User: The target is a PAS domain-containing protein: MSVSAQRQPAADRHPNLVRLDAVRAAARQARMRAFLDYYTSMHPAGRLPARGDFDPLHIPRLLPHLMLVDVDRSSTAGLRFRVRVAGEYVTAATLPALAGRWLDEIDPAEYDTAVMIAARRSVAESGLLDHGYGRSAARFRLDFANLEYAHCPLAEDGETVSHILSFYQSEAFLRAD

The starting minibinder is: MSRRERERAFRAFLRDVKRLLKDFREEGSQTAHEELYQAAYDYDREMPDDDGLGIIILELLLA

In silico complex, binder last:
Amino acid sequence: MSVSAQRQPAADRHPNLVRLDAVRAAARQARMRAFLDYYTSMHPAGRLPARGDFDPLHIPRLLPHLMLVDVDRSSTAGLRFRVRVAGEYVTAATLPALAGRWLDEIDPAEYDTAVMIAARRSVAESGLLDHGYGRSAARFRLDFANLEYAHCPLAEDGETVSHILSFYQSEAFLRAD
Amino acid sequence: MSRRERERAFRAFLRDVKRLLKDFREEGSQTAHEELYQAAYDYDREMPDDDGLGIIILELLLA
């Protein structure tokens, strides 16, 4: 039997679920693991989850760590991202108006918006979640120097990314002996 | 505040949100909409260690 079989089984797993298996195995922090377990639970086998598949009341204690953005595809200059919701853990209390703002219109002195946009463009273009460690994009949140993050795609039609659901968990900075 | 007191306050908040959200969605009640935000702000004021849990729940449910 050829590896290049002419048909895929109807139950083939979406590539994002395959990526999610690897990401879940690499996740370190308890809240991040809980978030990824929930995102996995709402993910259909053959397509991306829609915004309506996300029920915040399943994970209420994780919600302060979330950011939800819309992906706007109407501009000929490329993808744009608009913040719908951002939890207080993600933003400093001094920037409560992040909701409603376009990432490309946020003052780069407040946030490293180039990094925020690039990460989300990658997810929107690939349909695959991104996970890793890095410095917080919030320039005034120096306490977030070592942050575990995930950017998870949502697609209203199951294919074209329409929203990105992000989760953040700070790691305590521990010096090696 | 004890863990038990915090859980009771959270459950009371969620009960209020569910009731008011139903009134808002079914009847378009502007009073219910205003009371939703007040309930979220009151919860967050009482529970500062929850990092704005009240308002984020409300905004995700409305979004």

All structures, and all verdicts on whether a change strengthens, weakens or maintains binding, are computed rather than measured. What does I56H do to the binder?

Reply: I56H is predicted to be strongly deleterious. Binder I56, on helix 3, rests against target L63, V85 and G87, whereas the mutant has no reliable docked position. Histidine is probably too polar, or the wrong shape, for this greasy patch.

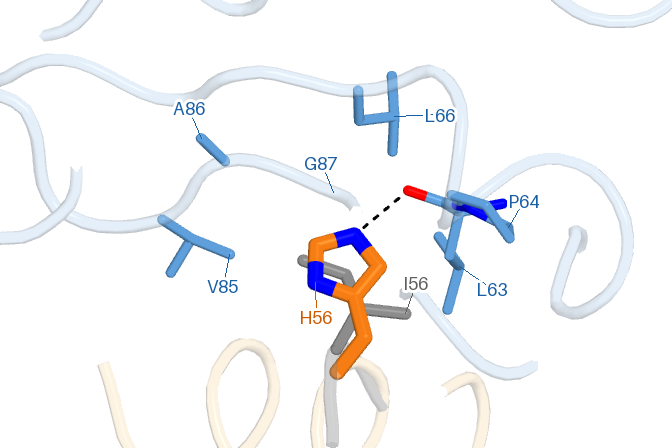
I56H near target L63, V85 and G87, with the old side chain gray, the new one orange and target residues blue. Throughout, dashed lines are the polar contacts of just the one model drawn; the description keeps to bonds found in a majority of the models.

User: What about Y43F+D50E+L53K?

Reply: This mutant is predicted to be highly deleterious. In the starting binder, Y43 on helix 2 grazes target R61, loop residue D50 forms a salt bridge with it, and L53 on helix 3 lies against target R61 and P64. The mutant cannot be placed with confidence. A lysine beside that arginine could be repelled, though the changes are not separated here.

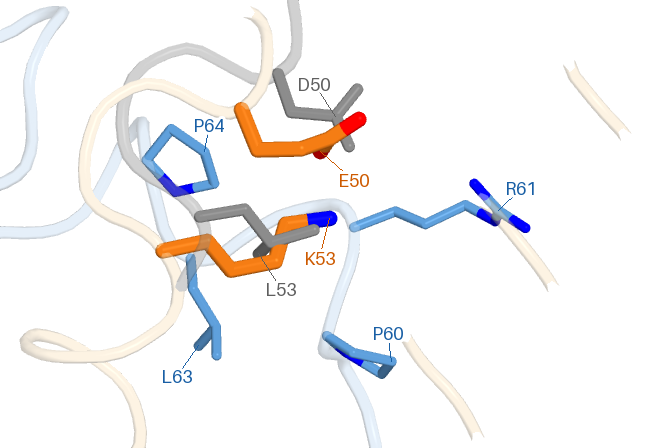
L53K and D50E beside target R61 and P64.

User: And I57T?

Reply: I57T is predicted to be neutral. Threonine keeps this helix 3 position's contact with target L63, while binder L14 picks up target L57 and binder L53 picks up target L63. The smaller side chain seems sufficient in this setting, but the starting design remains the current lead.

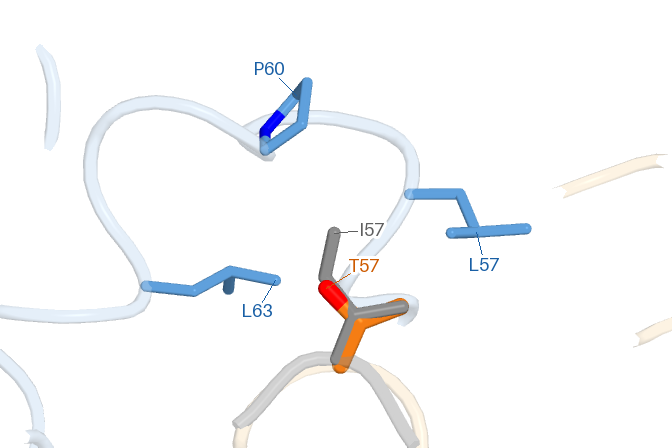
I57T with target L57, P60 and L63.

User: How does K18R fare?

Reply: The predicted effect is neutral. The helix 1 lysine only brushes target L57, and arginine settles against it more fully. That apparently adds too little to matter, and the change is not kept.

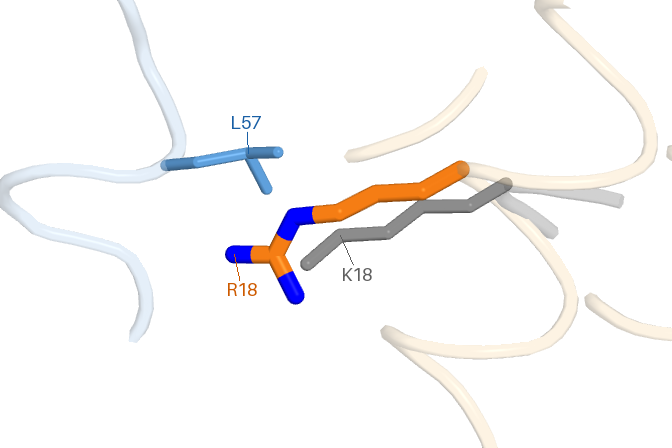
K18R next to target L57.

User: What happens with I56K?

Reply: I56K is predicted to be severely deleterious. No convincing complex emerges once the isoleucine facing target L63, V85 and G87 is replaced. Burying a charge against that largely nonpolar surface is likely to be costly.

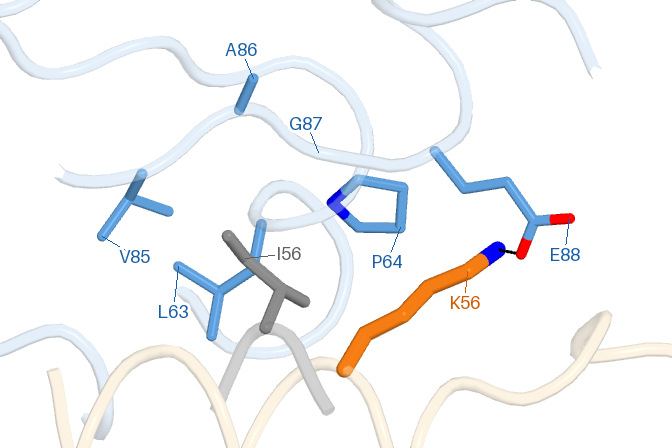
I56K near target L63, V85, G87 and E88.

User: And L60R?

Reply: A large deleterious effect is predicted. Binder L60, on helix 3, nestles among target F54, P56, L63 and V85, and its backbone hydrogen-bonds to target R51. With arginine there is no dependable binding mode, presumably because this hydrophobic pocket cannot satisfy a charged group.

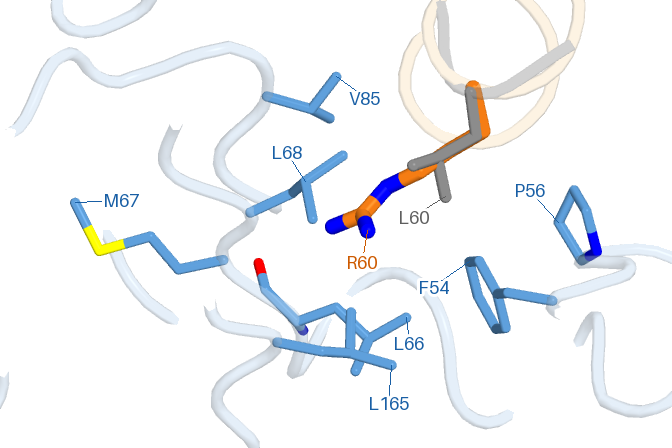
L60R overlaid on the earlier design's pose, among target F54, P56, L66 and V85.

User: What does D50E do alone?

Reply: D50E is predicted to be beneficial, and this mutant becomes the current lead. Both acids form a salt bridge with target R61, but the longer glutamate may reach it more comfortably from the loop. This suggests that the earlier triple mutant suffered from L53K, Y43F or their combination.

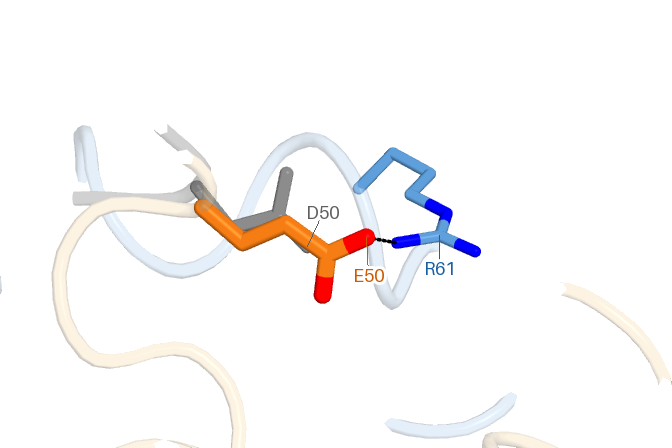
D50E beside target R61.

User: How about K18R+L60W+L61A?

Reply: Together they are predicted to be beneficial, and all three join D50E in the current lead. Binder W60 retains leucine's contacts with target F54, P56, L63 and V85, extends to the target's strand residues L66, M67, L68 and L165, and hydrogen-bonds to the backbone of target L63. Binder R18 forms a salt bridge with target D55 and leans on target L57, where lysine had no stable contact. Binder A61 only skims target P56 and L57, whereas leucine sat against that proline.

Elsewhere, binder L14 and I57 gain target P60, binder V17 gains target L57, and binder I56 loses target V85. A better-filled pocket and the new charge pair are plausible reasons for the gain, but no single change can take the credit.

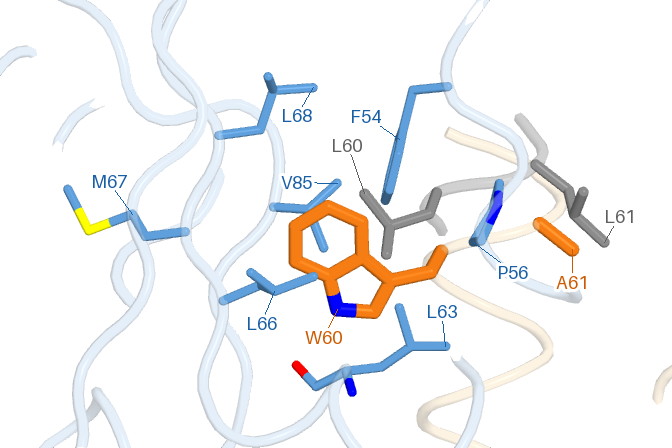
L60W and L61A with target F54, P56, L63, L66, M67, L68 and V85.

User: What does L21V do?

Reply: L21V is predicted to be neutral and is not carried forward. Neither side chain at this helix 1 position touches the target consistently, so shortening it probably costs the interface little.

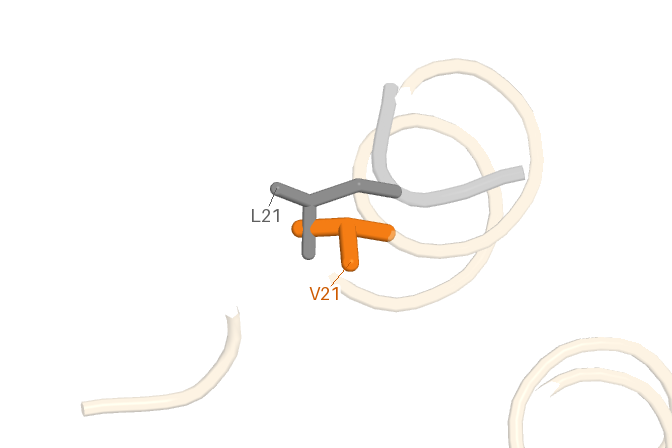
L21V, with no target residue near enough to draw.

User: And I56Y+W60M+A63R?

Reply: This combination is predicted to be strongly deleterious. In the current lead, binder I56 meets target L63 and P64, and binder W60 fills the pocket. The binder's terminal A63 touches target V85 and makes a backbone hydrogen bond to target R51. The mutant yields no trustworthy complex. Methionine may underfill the pocket, and tyrosine or arginine may crowd its edges, but their shares are unknown.

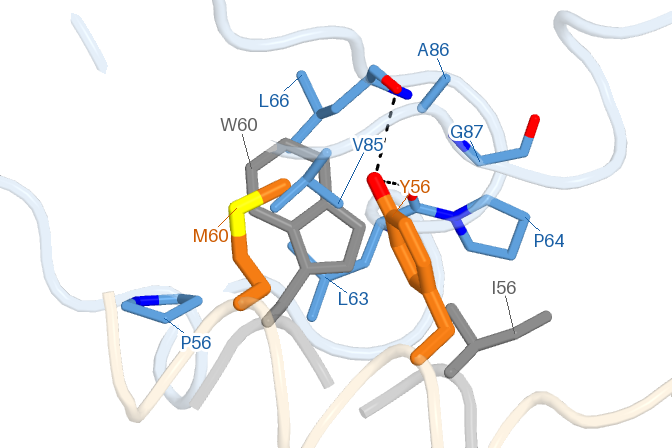
W60M and I56Y near target P56, L63, P64, L66 and V85.

User: What comes of F10L?

Reply: F10L is predicted to be beneficial and enters the current lead. On helix 1, leucine lies against target P60 and R61 just as phenylalanine does, and binder L14 gains contact with target L57. The smaller side chain may let the helix sit more snugly.

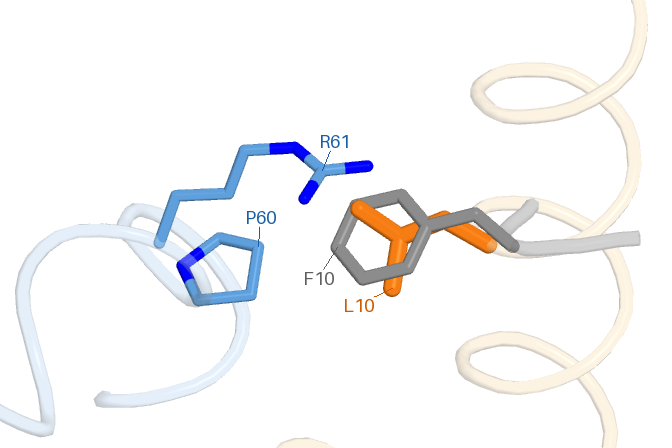
F10L beside target P60 and R61.

User: What does I56H do in this background?

Reply: It is predicted to be deleterious. Binder I56 contacts target L63, P64 and E88. Histidine keeps the first two, exchanges E88 for G87 and hydrogen-bonds to the backbone of target L63, while binder L53 loses target P64. The new bond apparently does not repay the disturbed nonpolar packing, so isoleucine stays.

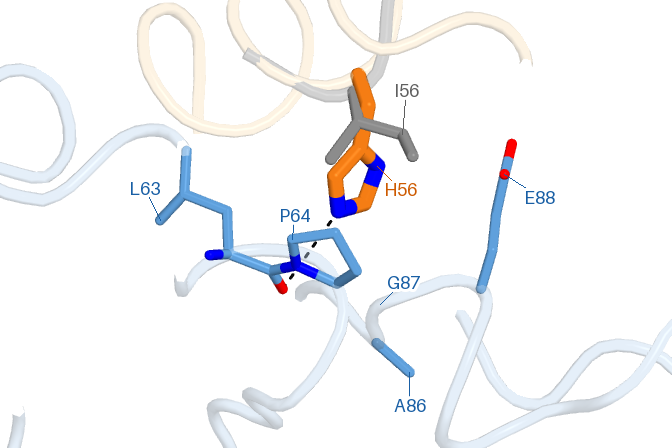
I56H with target L63, P64, G87 and E88.

User: And I57T on the current lead?

Reply: Here I57T is predicted to be deleterious. Binder I57 now spans target P60 and L63, and threonine holds only L63. The starting design lacks that proline contact, which may be why the same change is neutral there. A position's tolerance can shift as the interface around it changes.

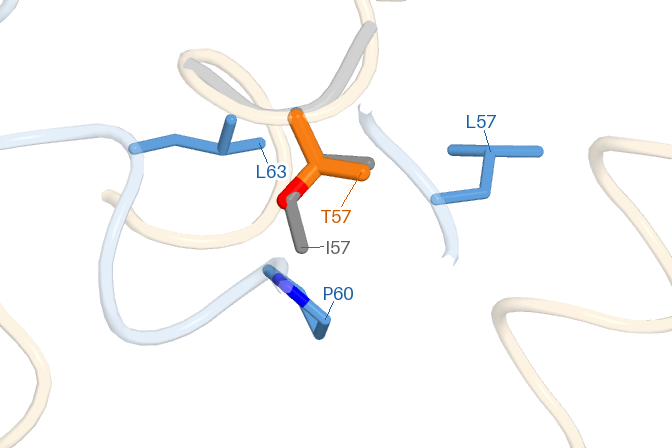
I57T near target L57, P60 and L63.

User: How does Q30M fare?

Reply: The prediction for Q30M is neutral. Neither glutamine nor methionine at this helix 2 site makes lasting contact with the target, so the added hydrophobicity seems to find no partner. Glutamine is retained.

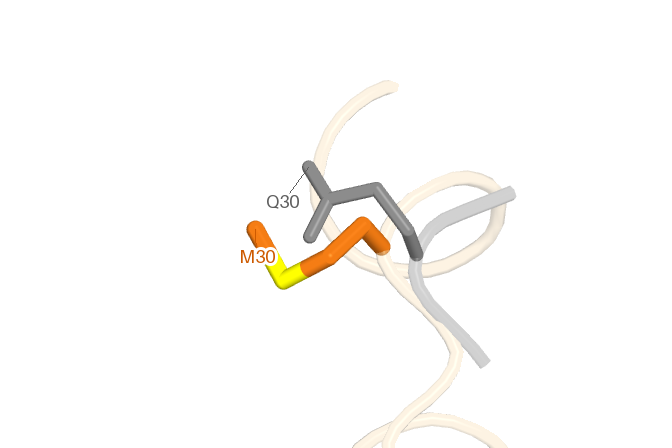
Q30M, with no target residue within drawing distance.

User: What about Y41D?

Reply: Y41D is also predicted to be neutral, leaving the current lead as it is. Swapping an aromatic ring for an acid is chemically drastic, but this helix 2 position does not steadily engage the target in either form.

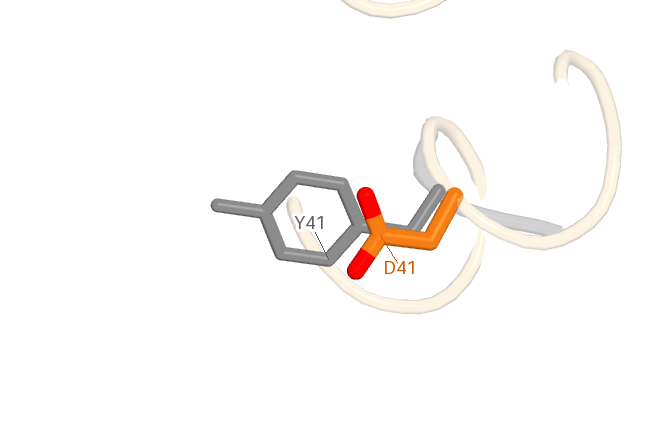
Y41D, with no target residue close enough to show.

User: And R4A+V17A+I56H?

Reply: The mutant is predicted to be deleterious and is set aside. On helix 1, binder position 4 has no persistent contact either way, while V17A loosens the contact with target L57. Binder H56 merely grazes target E88, giving up isoleucine's hold on target L63 and P64, and binder L53 also loses target P64. Binder L21 and I57 gain target L57, apparently without compensating. Since I56H is deleterious alone, it probably contributes, while the cost of the other changes is unresolved.

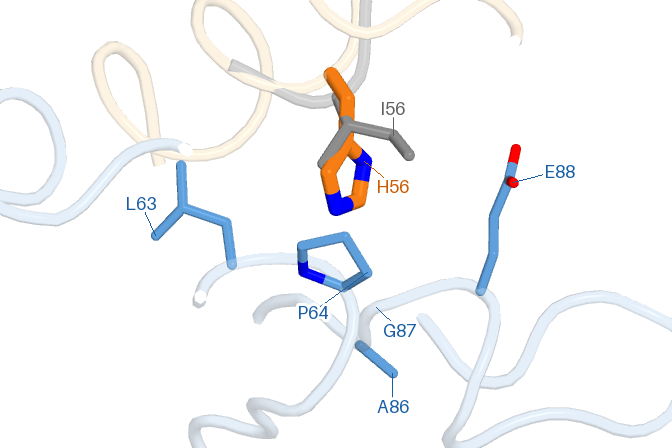
I56H beside target L63, P64 and E88.

User: What happens with R18F?

Reply: R18F is predicted to be deleterious, so arginine stays. Phenylalanine cannot form the salt bridge with target D55 and scarcely reaches target L57. Arginine seems to suit this spot because it offers both a charged tip and a flexible nonpolar stem.

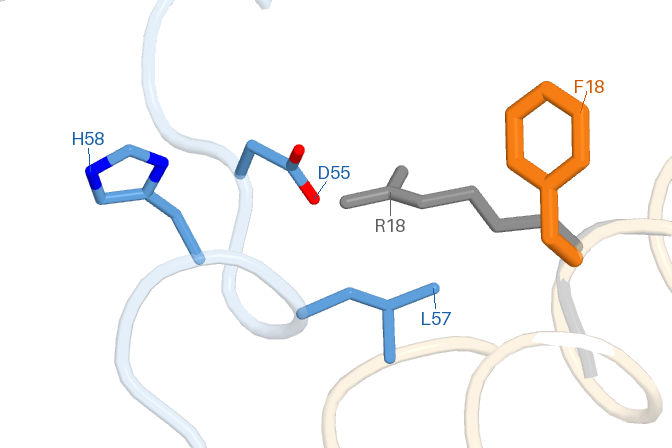
R18F near target D55, L57 and H58.

User: Which design comes out best, and what does this target want from a binder?

Reply: The best design carries F10L+K18R+D50E+L60W+L61A. Its complex is modelled with confidence, and it is predicted to be far better than the start. Its sequence is: MSRRERERALRAFLRDVRRLLKDFREEGSQTAHEELYQAAYDYDREMPDEDGLGIIILEWALA

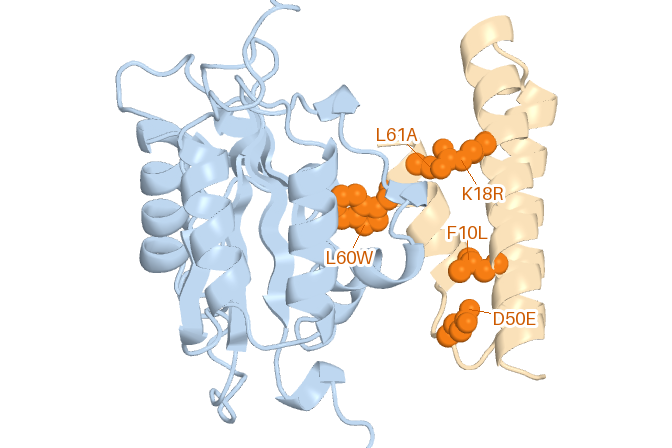
The whole final complex, with the target pale blue, the binder pale orange and the side chains of F10L+K18R+D50E+L60W+L61A as orange spheres.

The predictions favor a hydrophobic core on binder helix 3. In the best design, tryptophan at position 60 fills the pocket lined by target F54, P56, L63, L66, M67, L68, V85 and L165, although its benefit is seen only alongside K18R and L61A. Aliphatic side chains at binder 53, 56 and 57 cover target P60, L63 and P64, and binder A63 meets target R51 and V85. On helix 1, leucine is preferred to phenylalanine at position 10, and binder L14 and V17 cover target L57.

Around that core, the predictions favor complementary charges: binder R18 for target D55, and binder E7 and E50 for target R61, with glutamate preferred to aspartate at 50. They disfavor positive charge at binder 56 or 60, and possibly 53, as well as histidine at 56, phenylalanine at 18, and threonine at 57 once that position reaches target P60. The changes tried at binder 21, 30 and 41, which lack steady target contacts, leave predicted binding about the same.